Q: The target is a MaoC-like domain-containing protein from Bacillales, with this sequence: MKYHEIMIDEKFKSASYTVTKEEIMEFASQFDPQYMHIDEEKAKQSMFKGIIASGLHTLCISFKLWTDMNILGEDIIAGTGVNNLKFTKPVYPEDTLYVTAEVIKKTDKTKSGEVTLLLTSYNYDDIQVLQAEISALVSK

The starting binder is: GLTPEEREQLESMMREMARELRRARERGESLSVKRKEDGSYEADSPAARALADMMAFMASLLARS

Predicted structure:
């Protein structure tokens, strides 16, 4: 979608993604080797009562789900920001995630426009697990 | 693709970003990254700096011809 085709309050909903325990542990073994992500016995004894996904892994899944919707497509020029990124609830093995993206701001520039979307990730109980304001320059 | 050096740098940046995001979550901190007009990224915390560095790295890969 080009800048002028995108409307304030427009909302998009992704397909779903189910994250497995094996994925969580493999990702964390490479990038975030904390006990709550890789050591089942210690994770069970923790406040989480089991393995949880790394926050970075949740962020990566969220961006994948957003990117897969291909809303901006080839009209994206560049990512311009991520603001107020928050992780609000843990992600557990076999959780099914989806995202919504809502257009909250548009800023006209001479040759392009900047679009800001509120990206929210939910589990299958519709509980928010992540939220951020993402922005990009978009072709006119 | 990525050269071996670029892959190693990406993996190192992923590990640092995971660490800093965890610390920000434990402190209840939100984070913000904004691209300035000169193309550099402004960041408001160590976690935001790690994300900004990743965004800059990815942008440099896309600029290769």
């Amino acid at each position: 979608m080009k800048y002028h085709e995108i409307m304030i309050d427009e909302k998009f909903k992704s397909a779903s993604y189910t994250v497995t325990k094996e994925e969580i542990m493999e990702f964390a073994s490479q990038f975030d080797p904390q006990y709550m992500h890789i050591d089942e016995e210690k994770a069970k004894q923790s406040m989480f009562k089991g393995i949880i996904a790394s926050g970075l892994h949740t962020l990566c899944i969220s961006f994948k789900l957003w990117t897969d919707m291909n809303i901006l497509g080839e009209d994206i020029i560049a990512g311009t920001g991520v603001n107020n990124l928050k992780f609000t609830k843990p992600v557990y093995p076999e959780d099914t995630l989806y995202v919504t993206a809502e257009v909250i701001k548009k800023t006209d520039k001479t040759k392009s426009g900047e679009v800001t979307l509120l990206l929210t990730s939910y589990n299958y109980d519709d509980i928010q697990v992540l939220q951020a304001e993402i922005s990009a320059l978009v072709s006119k | 693709g990525l050269t071996p050096e670029e892959r190693e740098q990406l993996e190192s940046m992923m590990r640092e970003m995971a660490r800093e995001l965890r610390r920000a979550r434990e402190r209840g901190e939100s984070l913000s990254v904004k691209r300035k007009e000169d193309g550099s990224y402004e960041a408001d915390s160590p976690a935001a700096r790690a994300l900004a560095d990743m965004m800059a790295f990815m942008a440099s890969l896309l600029a290769r011809s």

A: Every structure here, and every gain, loss or lack of effect, is a computed estimate rather than a measurement.

Q: The first variant changes the binder's glutamate 11 to arginine and alanine 18 to glutamate. What happens?

A: Both sit in the first helix, Glu11 against the target's Phe31 and Ala18 against its Asp32 and Leu56. By the model, this variant is far less likely to bind, and it has no reliable placement on the target. A larger, negative side chain beside Asp32 could bring crowding and repulsion, though neither change is tested alone. The starting design remains the running best.

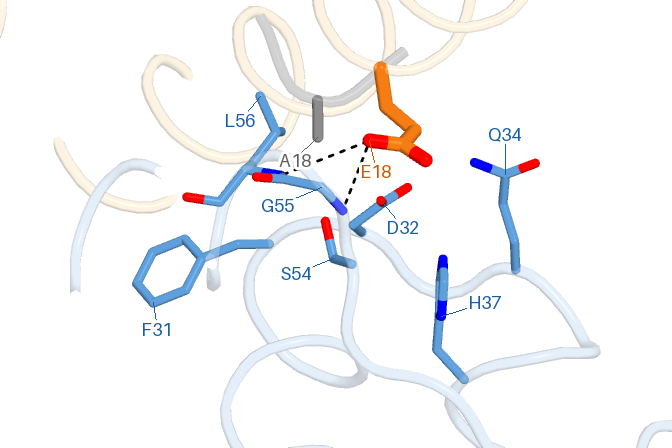
Alanine 18 to glutamate near the target's Asp32 and Leu56, with the old side chain gray, the new one orange and target residues blue. Only one of the repeated predictions is pictured each time, with dashes for its possible hydrogen bonds; the text counts only contacts that most of the models share.

Q: What about arginine 25 to glutamate with lysine 34 to glutamine?

A: Arg25, in the first helix, rests on the target's Phe87, while Lys34, in the binder's first strand, only grazes the target's Thr80 and Gly81. The model rates the pair more likely to bind, and it becomes the running best. Glu25 still meets Phe87, and the binder's Gln34 hydrogen bonds to the target's Asn83 and Thr80 backbone. An amide can both donate and accept hydrogen bonds, which may explain the gain, but either change could contribute.

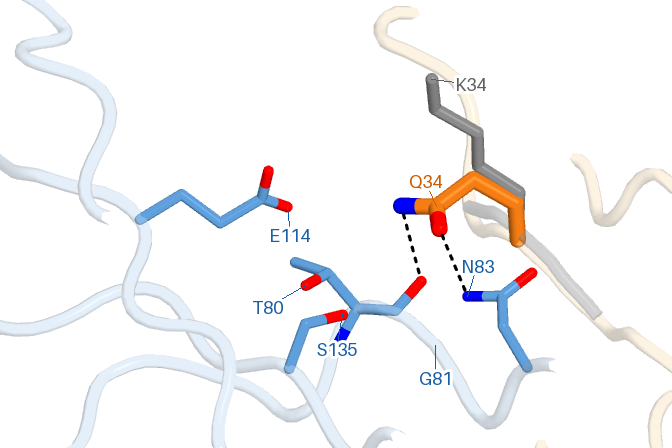
Lysine 34 to glutamine beside the target's Thr80, Gly81 and Asn83.

Q: And leucine 31 to glutamine?

A: This strand residue makes backbone hydrogen bonds with the target's Asn84 and Leu85, and its side chain leans on Leu85. The variant is predicted to be less likely to bind and is dropped. Gln31 keeps the backbone bonds but loses the side-chain contact, suggesting that this spot needs hydrophobic packing as well as strand pairing.

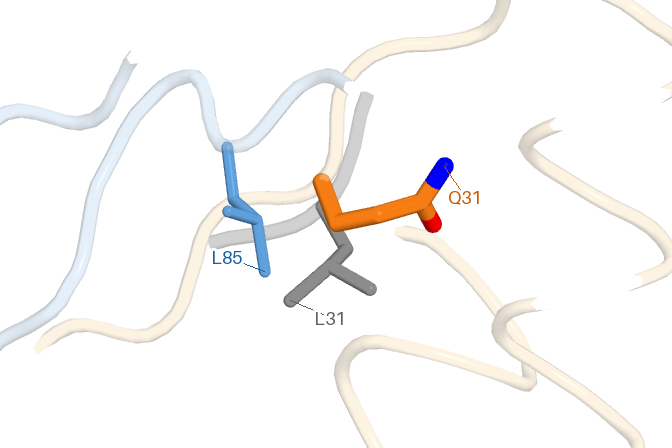
Leucine 31 to glutamine next to the target's Leu85.

Q: How does arginine 35 to glutamine fare?

A: Arg35, further along the strand, pairs its backbone with the target's Thr80 and also lies against that residue. The modelled chance of binding is about the same, so the running best stands. Gln35 keeps both interactions, and the positive charge seems dispensable.

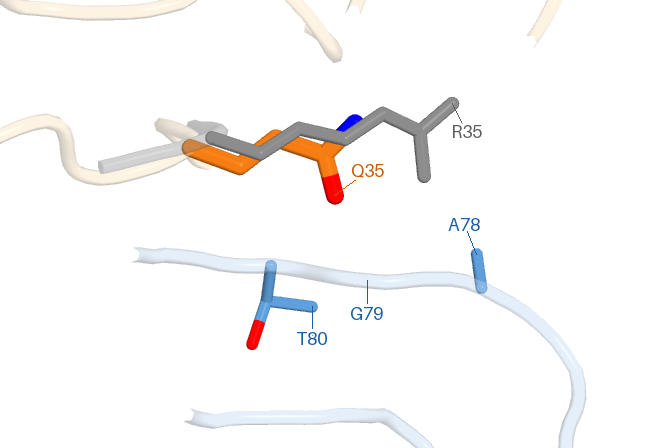
Arginine 35 to glutamine by the target's Gly79 and Thr80.

Q: What does arginine 15 to glutamine do?

A: From the first helix, Arg15 hydrogen bonds to the backbone of the target's Gln30 and touches Phe31. Binding is about as likely as before, by the model, and the change is not kept. Gln15 makes the same contacts, probably because it too is long and can donate a hydrogen bond.

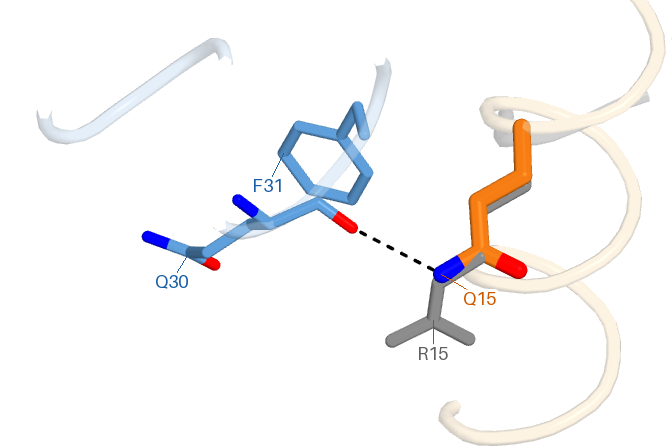
Arginine 15 to glutamine near the target's Gln30 and Phe31.

Q: Suppose alanine 18 goes to proline and arginine 22 to leucine?

A: Ala18 sits against the target's Asp32 and Leu56, and Arg22, one helical turn on, contacts the target's Gln34. The prediction makes this variant far less likely to bind, with no trustworthy arrangement of the complex, so it is discarded. Proline may disrupt the helix, and leucine puts a greasy group among polar neighbours. Either could be responsible.

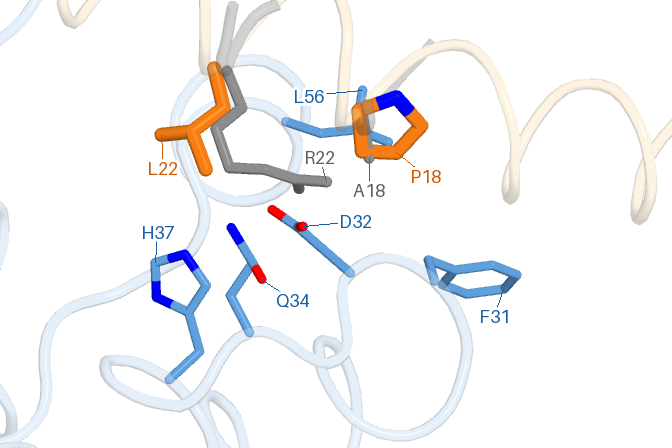
Alanine 18 to proline and arginine 22 to leucine, overlaid on the earlier design's pose near the target's Asp32, Gln34 and Leu56.

Q: What comes of methionine 17 to leucine?

A: Met17, in the first helix, touches the target's Leu56. With this change the binder is more likely to bind, by the model, and becomes the running best. Leu17 meets the same residue, while a contact between the binder's Ser30 and the target's Lys86 disappears. The contacts do not explain the gain, although leucine is less flexible and may settle more readily against Leu56.

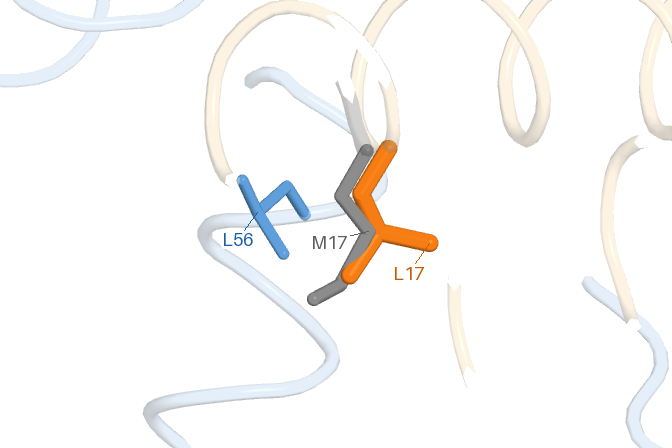
Methionine 17 to leucine beside the target's Leu56.

Q: How about arginine 15 to asparagine, arginine 35 to methionine and leucine 51 to arginine?

A: Arg15 contacts the target's Gln30 and Phe31, Arg35 pairs with Thr80, and Leu51, in the second helix, rests on Val82. Together the changes leave the binder far less likely to bind in the model, which cannot place it with confidence. They are dropped. Positions 15 and 35 each tolerate glutamine, so a charge against hydrophobic Val82 is a plausible but unproven cause.

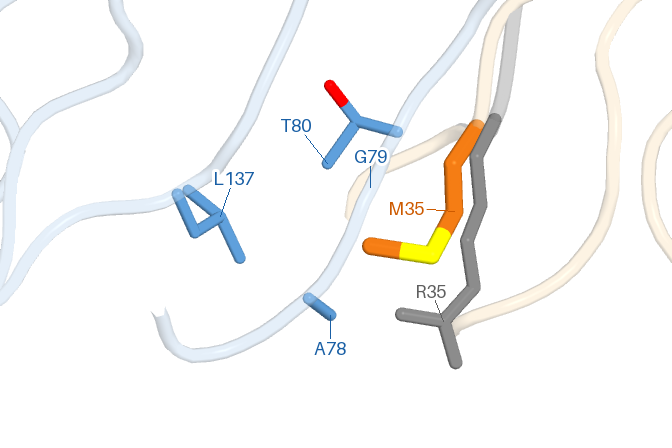
Arginine 35 to methionine near the target's Gly79, Thr80 and Leu137.

Q: And glutamate 11 to aspartate?

A: Glu11 lies against the target's Phe31. The predicted likelihood of binding hardly moves, and the running best is unchanged. Asp11 still reaches the ring, so the shorter acid appears sufficient.

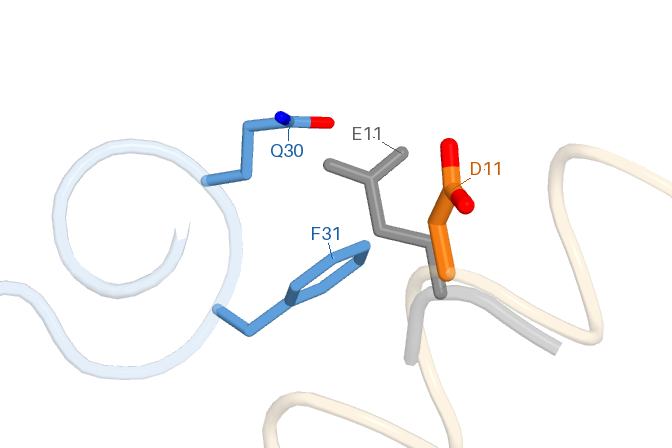
Glutamate 11 to aspartate by the target's Gln30 and Phe31.

Q: What follows from glycine 28 to valine?

A: Gly28 is in the loop between the first helix and strand, with no lasting target contact. The model finds the variant less likely to bind, and glycine stays. Val28 makes no steady contact either, though the binder's Ser30 again touches the target's Lys86. The loop may need a backbone shape that glycine adopts easily and branched valine resists.

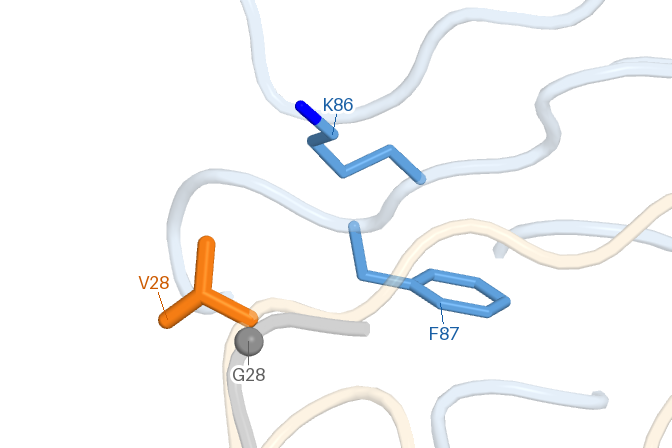
Glycine 28 to valine, shown with the target's Lys86 and Phe87.

Q: What if alanine 18 goes to valine, leucine 21 to tyrosine and leucine 51 to isoleucine?

A: Ala18 meets the target's Asp32 and Leu56, its helix neighbour Leu21 spans Leu56 and Phe87, and Leu51 touches Val82. This combination is far less likely to bind, by the model, and is set aside. No dependable complex emerges. Extra bulk at 18 and 21 could overfill the space around Leu56, but the three changes cannot be separated.

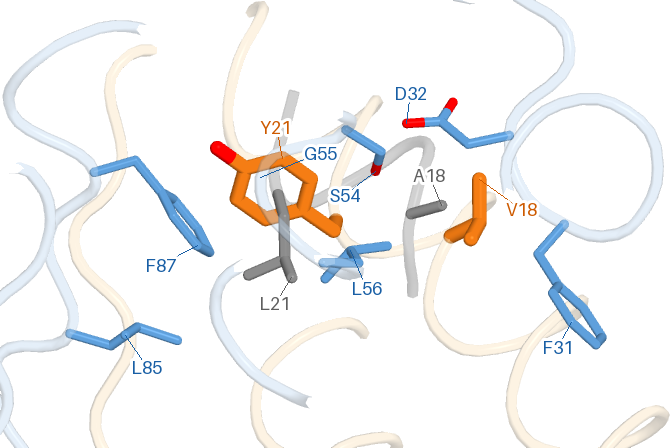
Alanine 18 to valine and leucine 21 to tyrosine around the target's Asp32, Leu56 and Phe87.

Q: And leucine 21 to methionine, valine 33 to threonine and leucine 51 to valine?

A: Leu21 contacts the target's Leu56 and Phe87. Val33, in the strand, pairs its backbone with the target's Val82, which Leu51 also touches. Binding becomes far less likely in the prediction, the binder's position is uncertain, and the variant is dropped. Each change is modest, but added flexibility, added polarity and a shorter side chain may together loosen the hydrophobic fit.

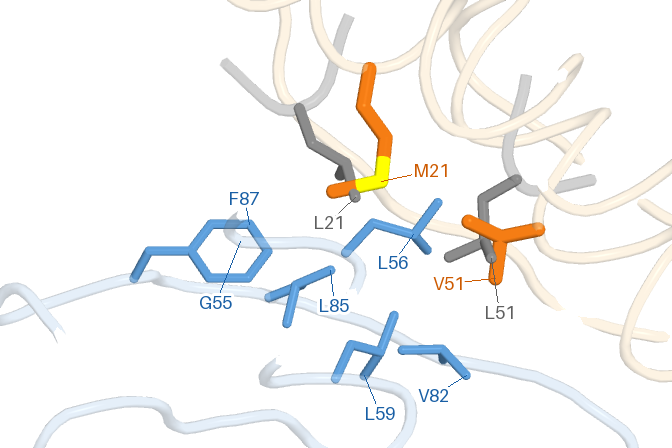
Leucine 21 to methionine and leucine 51 to valine near the target's Leu56, Val82 and Phe87.

Q: How does glutamate 11 to aspartate do alongside serine 32 to threonine?

A: Glu11 touches the target's Phe31, and the binder's Ser32, in the strand, lies against Asn83 and hydrogen bonds to the Asn84 backbone. By the model, the pair is less likely to bind, so it is not kept. Both positions retain their contacts, and the binder's Ser30 regains the target's Lys86. Since Asp11 alone is neutral, Thr32 is the likelier cause, though the contacts do not show why.

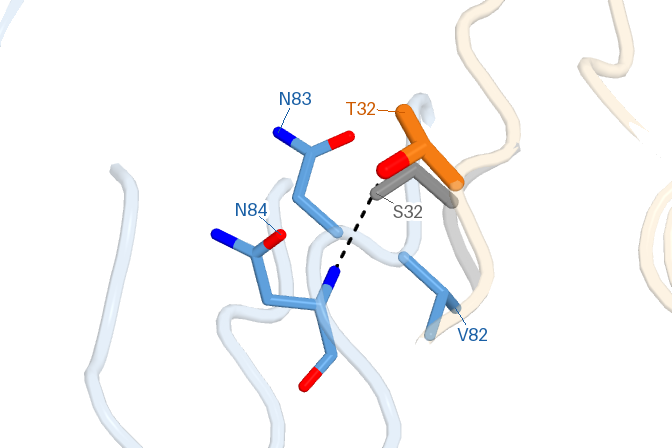
Serine 32 to threonine beside the target's Asn83 and Asn84.

Q: What about glutamate 11 to alanine with arginine 15 to glutamine?

A: Both residues touch the target's Phe31, and Arg15 also bonds to the Gln30 backbone. The variant comes out less likely to bind in the model, and the running best holds. Gln15 keeps its contacts, but Ala11 scarcely reaches Phe31, and the binder's Arg22 loses a salt bridge to the target's Asp32. Gln15 alone is neutral in an earlier design, which suggests alanine is too short at 11.

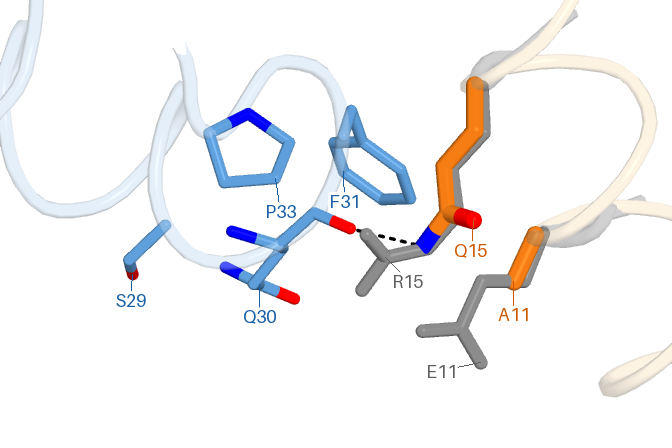
Glutamate 11 to alanine and arginine 15 to glutamine near the target's Gln30 and Phe31.

Q: Now take glutamate 11 to aspartate, alanine 24 to isoleucine and arginine 35 to leucine.

A: Glu11 rests on the target's Phe31, Ala24 in the first helix has no steady target contact, and Arg35 pairs with and touches Thr80. The model judges this variant more likely to bind, making it the running best. Asp11 and Leu35 keep the old contacts, and Ile24 adds none. The binder's Val33 now nestles against the target's Val82, while Arg15 loses its bond to Gln30. Closer packing along the strand may help, but no single change can take the credit.

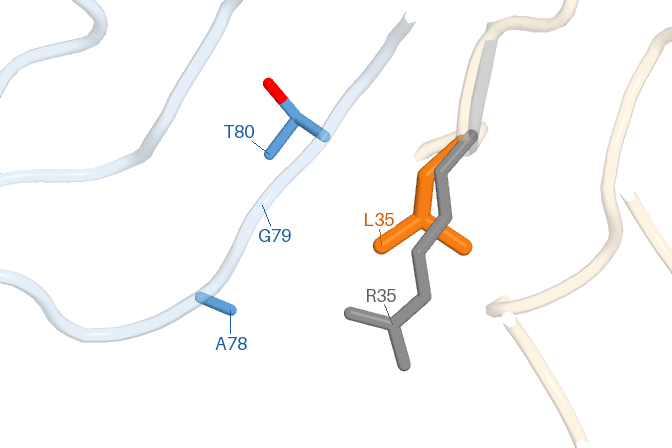
Arginine 35 to leucine by the target's Gly79 and Thr80.

Q: What happens with alanine 18 to serine and leucine 21 to alanine?

A: Ala18 contacts the target's Asp32 and Leu56, and Leu21 spans Leu56 and Phe87. The result is far less likely to bind, by the model, and is not kept. Ser18 retains its contacts, but Ala21 reaches only Phe87. The binder's Val33 loses its packing against the target's Val82, and Ser30 touches Lys86 again. Lost hydrophobic cover over Leu56 is a likely reason, though serine may contribute.

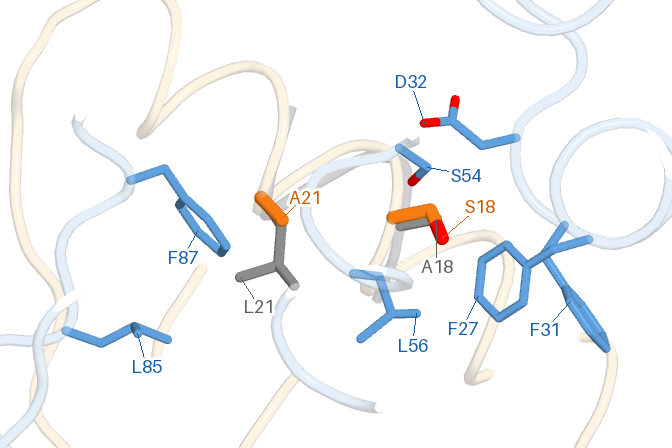
Alanine 18 to serine and leucine 21 to alanine around the target's Asp32, Leu56 and Phe87.

Q: Which design is best overall?

A: The one carrying Asp11, Leu17, Ile24, Glu25, Gln34 and Leu35. By the model it is far more likely to bind than the start, and its interface is confidently predicted. Its sequence is: GLTPEEREQLDSMMRELARELRRIEERGESLSVQLKEDGSYEADSPAARALADMMAFMASLLARS

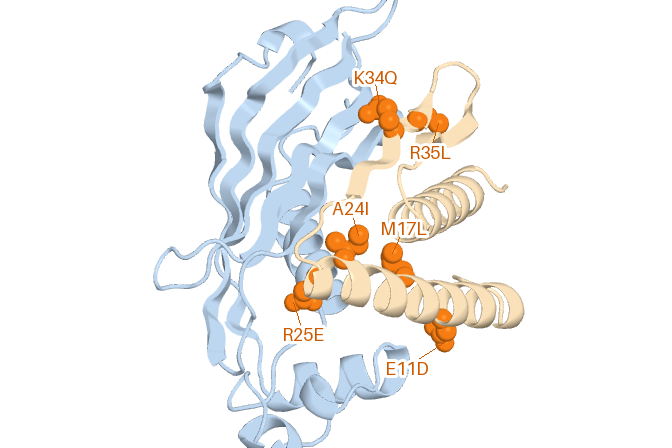
The final complex, with the target pale blue, the binder pale orange and side chains that differ from the start as orange spheres.

Q: What does this target want from a binder?

A: The predictions favor a helix covering the target's Phe27, Phe31, Leu56 and Phe87, using the binder's Met14, Leu17, small Ala18 and Leu21. Position 11 needs enough length to reach Phe31, position 15 accepts arginine or glutamine, and Arg22 supplies a salt bridge to the target's Asp32.

They also favor a strand paired with the target's Thr80 to Leu85. The binder's Leu31, Val33 and Leu51 provide hydrophobic contact with Leu85 and Val82, while its Ser32 and Gln34 provide hydrogen bonds. Position 35 accepts arginine, glutamine or leucine.

The predictions argue against glutamine at 31, valine in place of Gly28 and, less directly, threonine at 32 or alanine at 11. Every variant altering Ala18, Leu21 or Leu51 is far less likely to bind in the model. Those changes always come with others, so the individual blame is uncertain, but the predictions favor leaving all three residues as they are.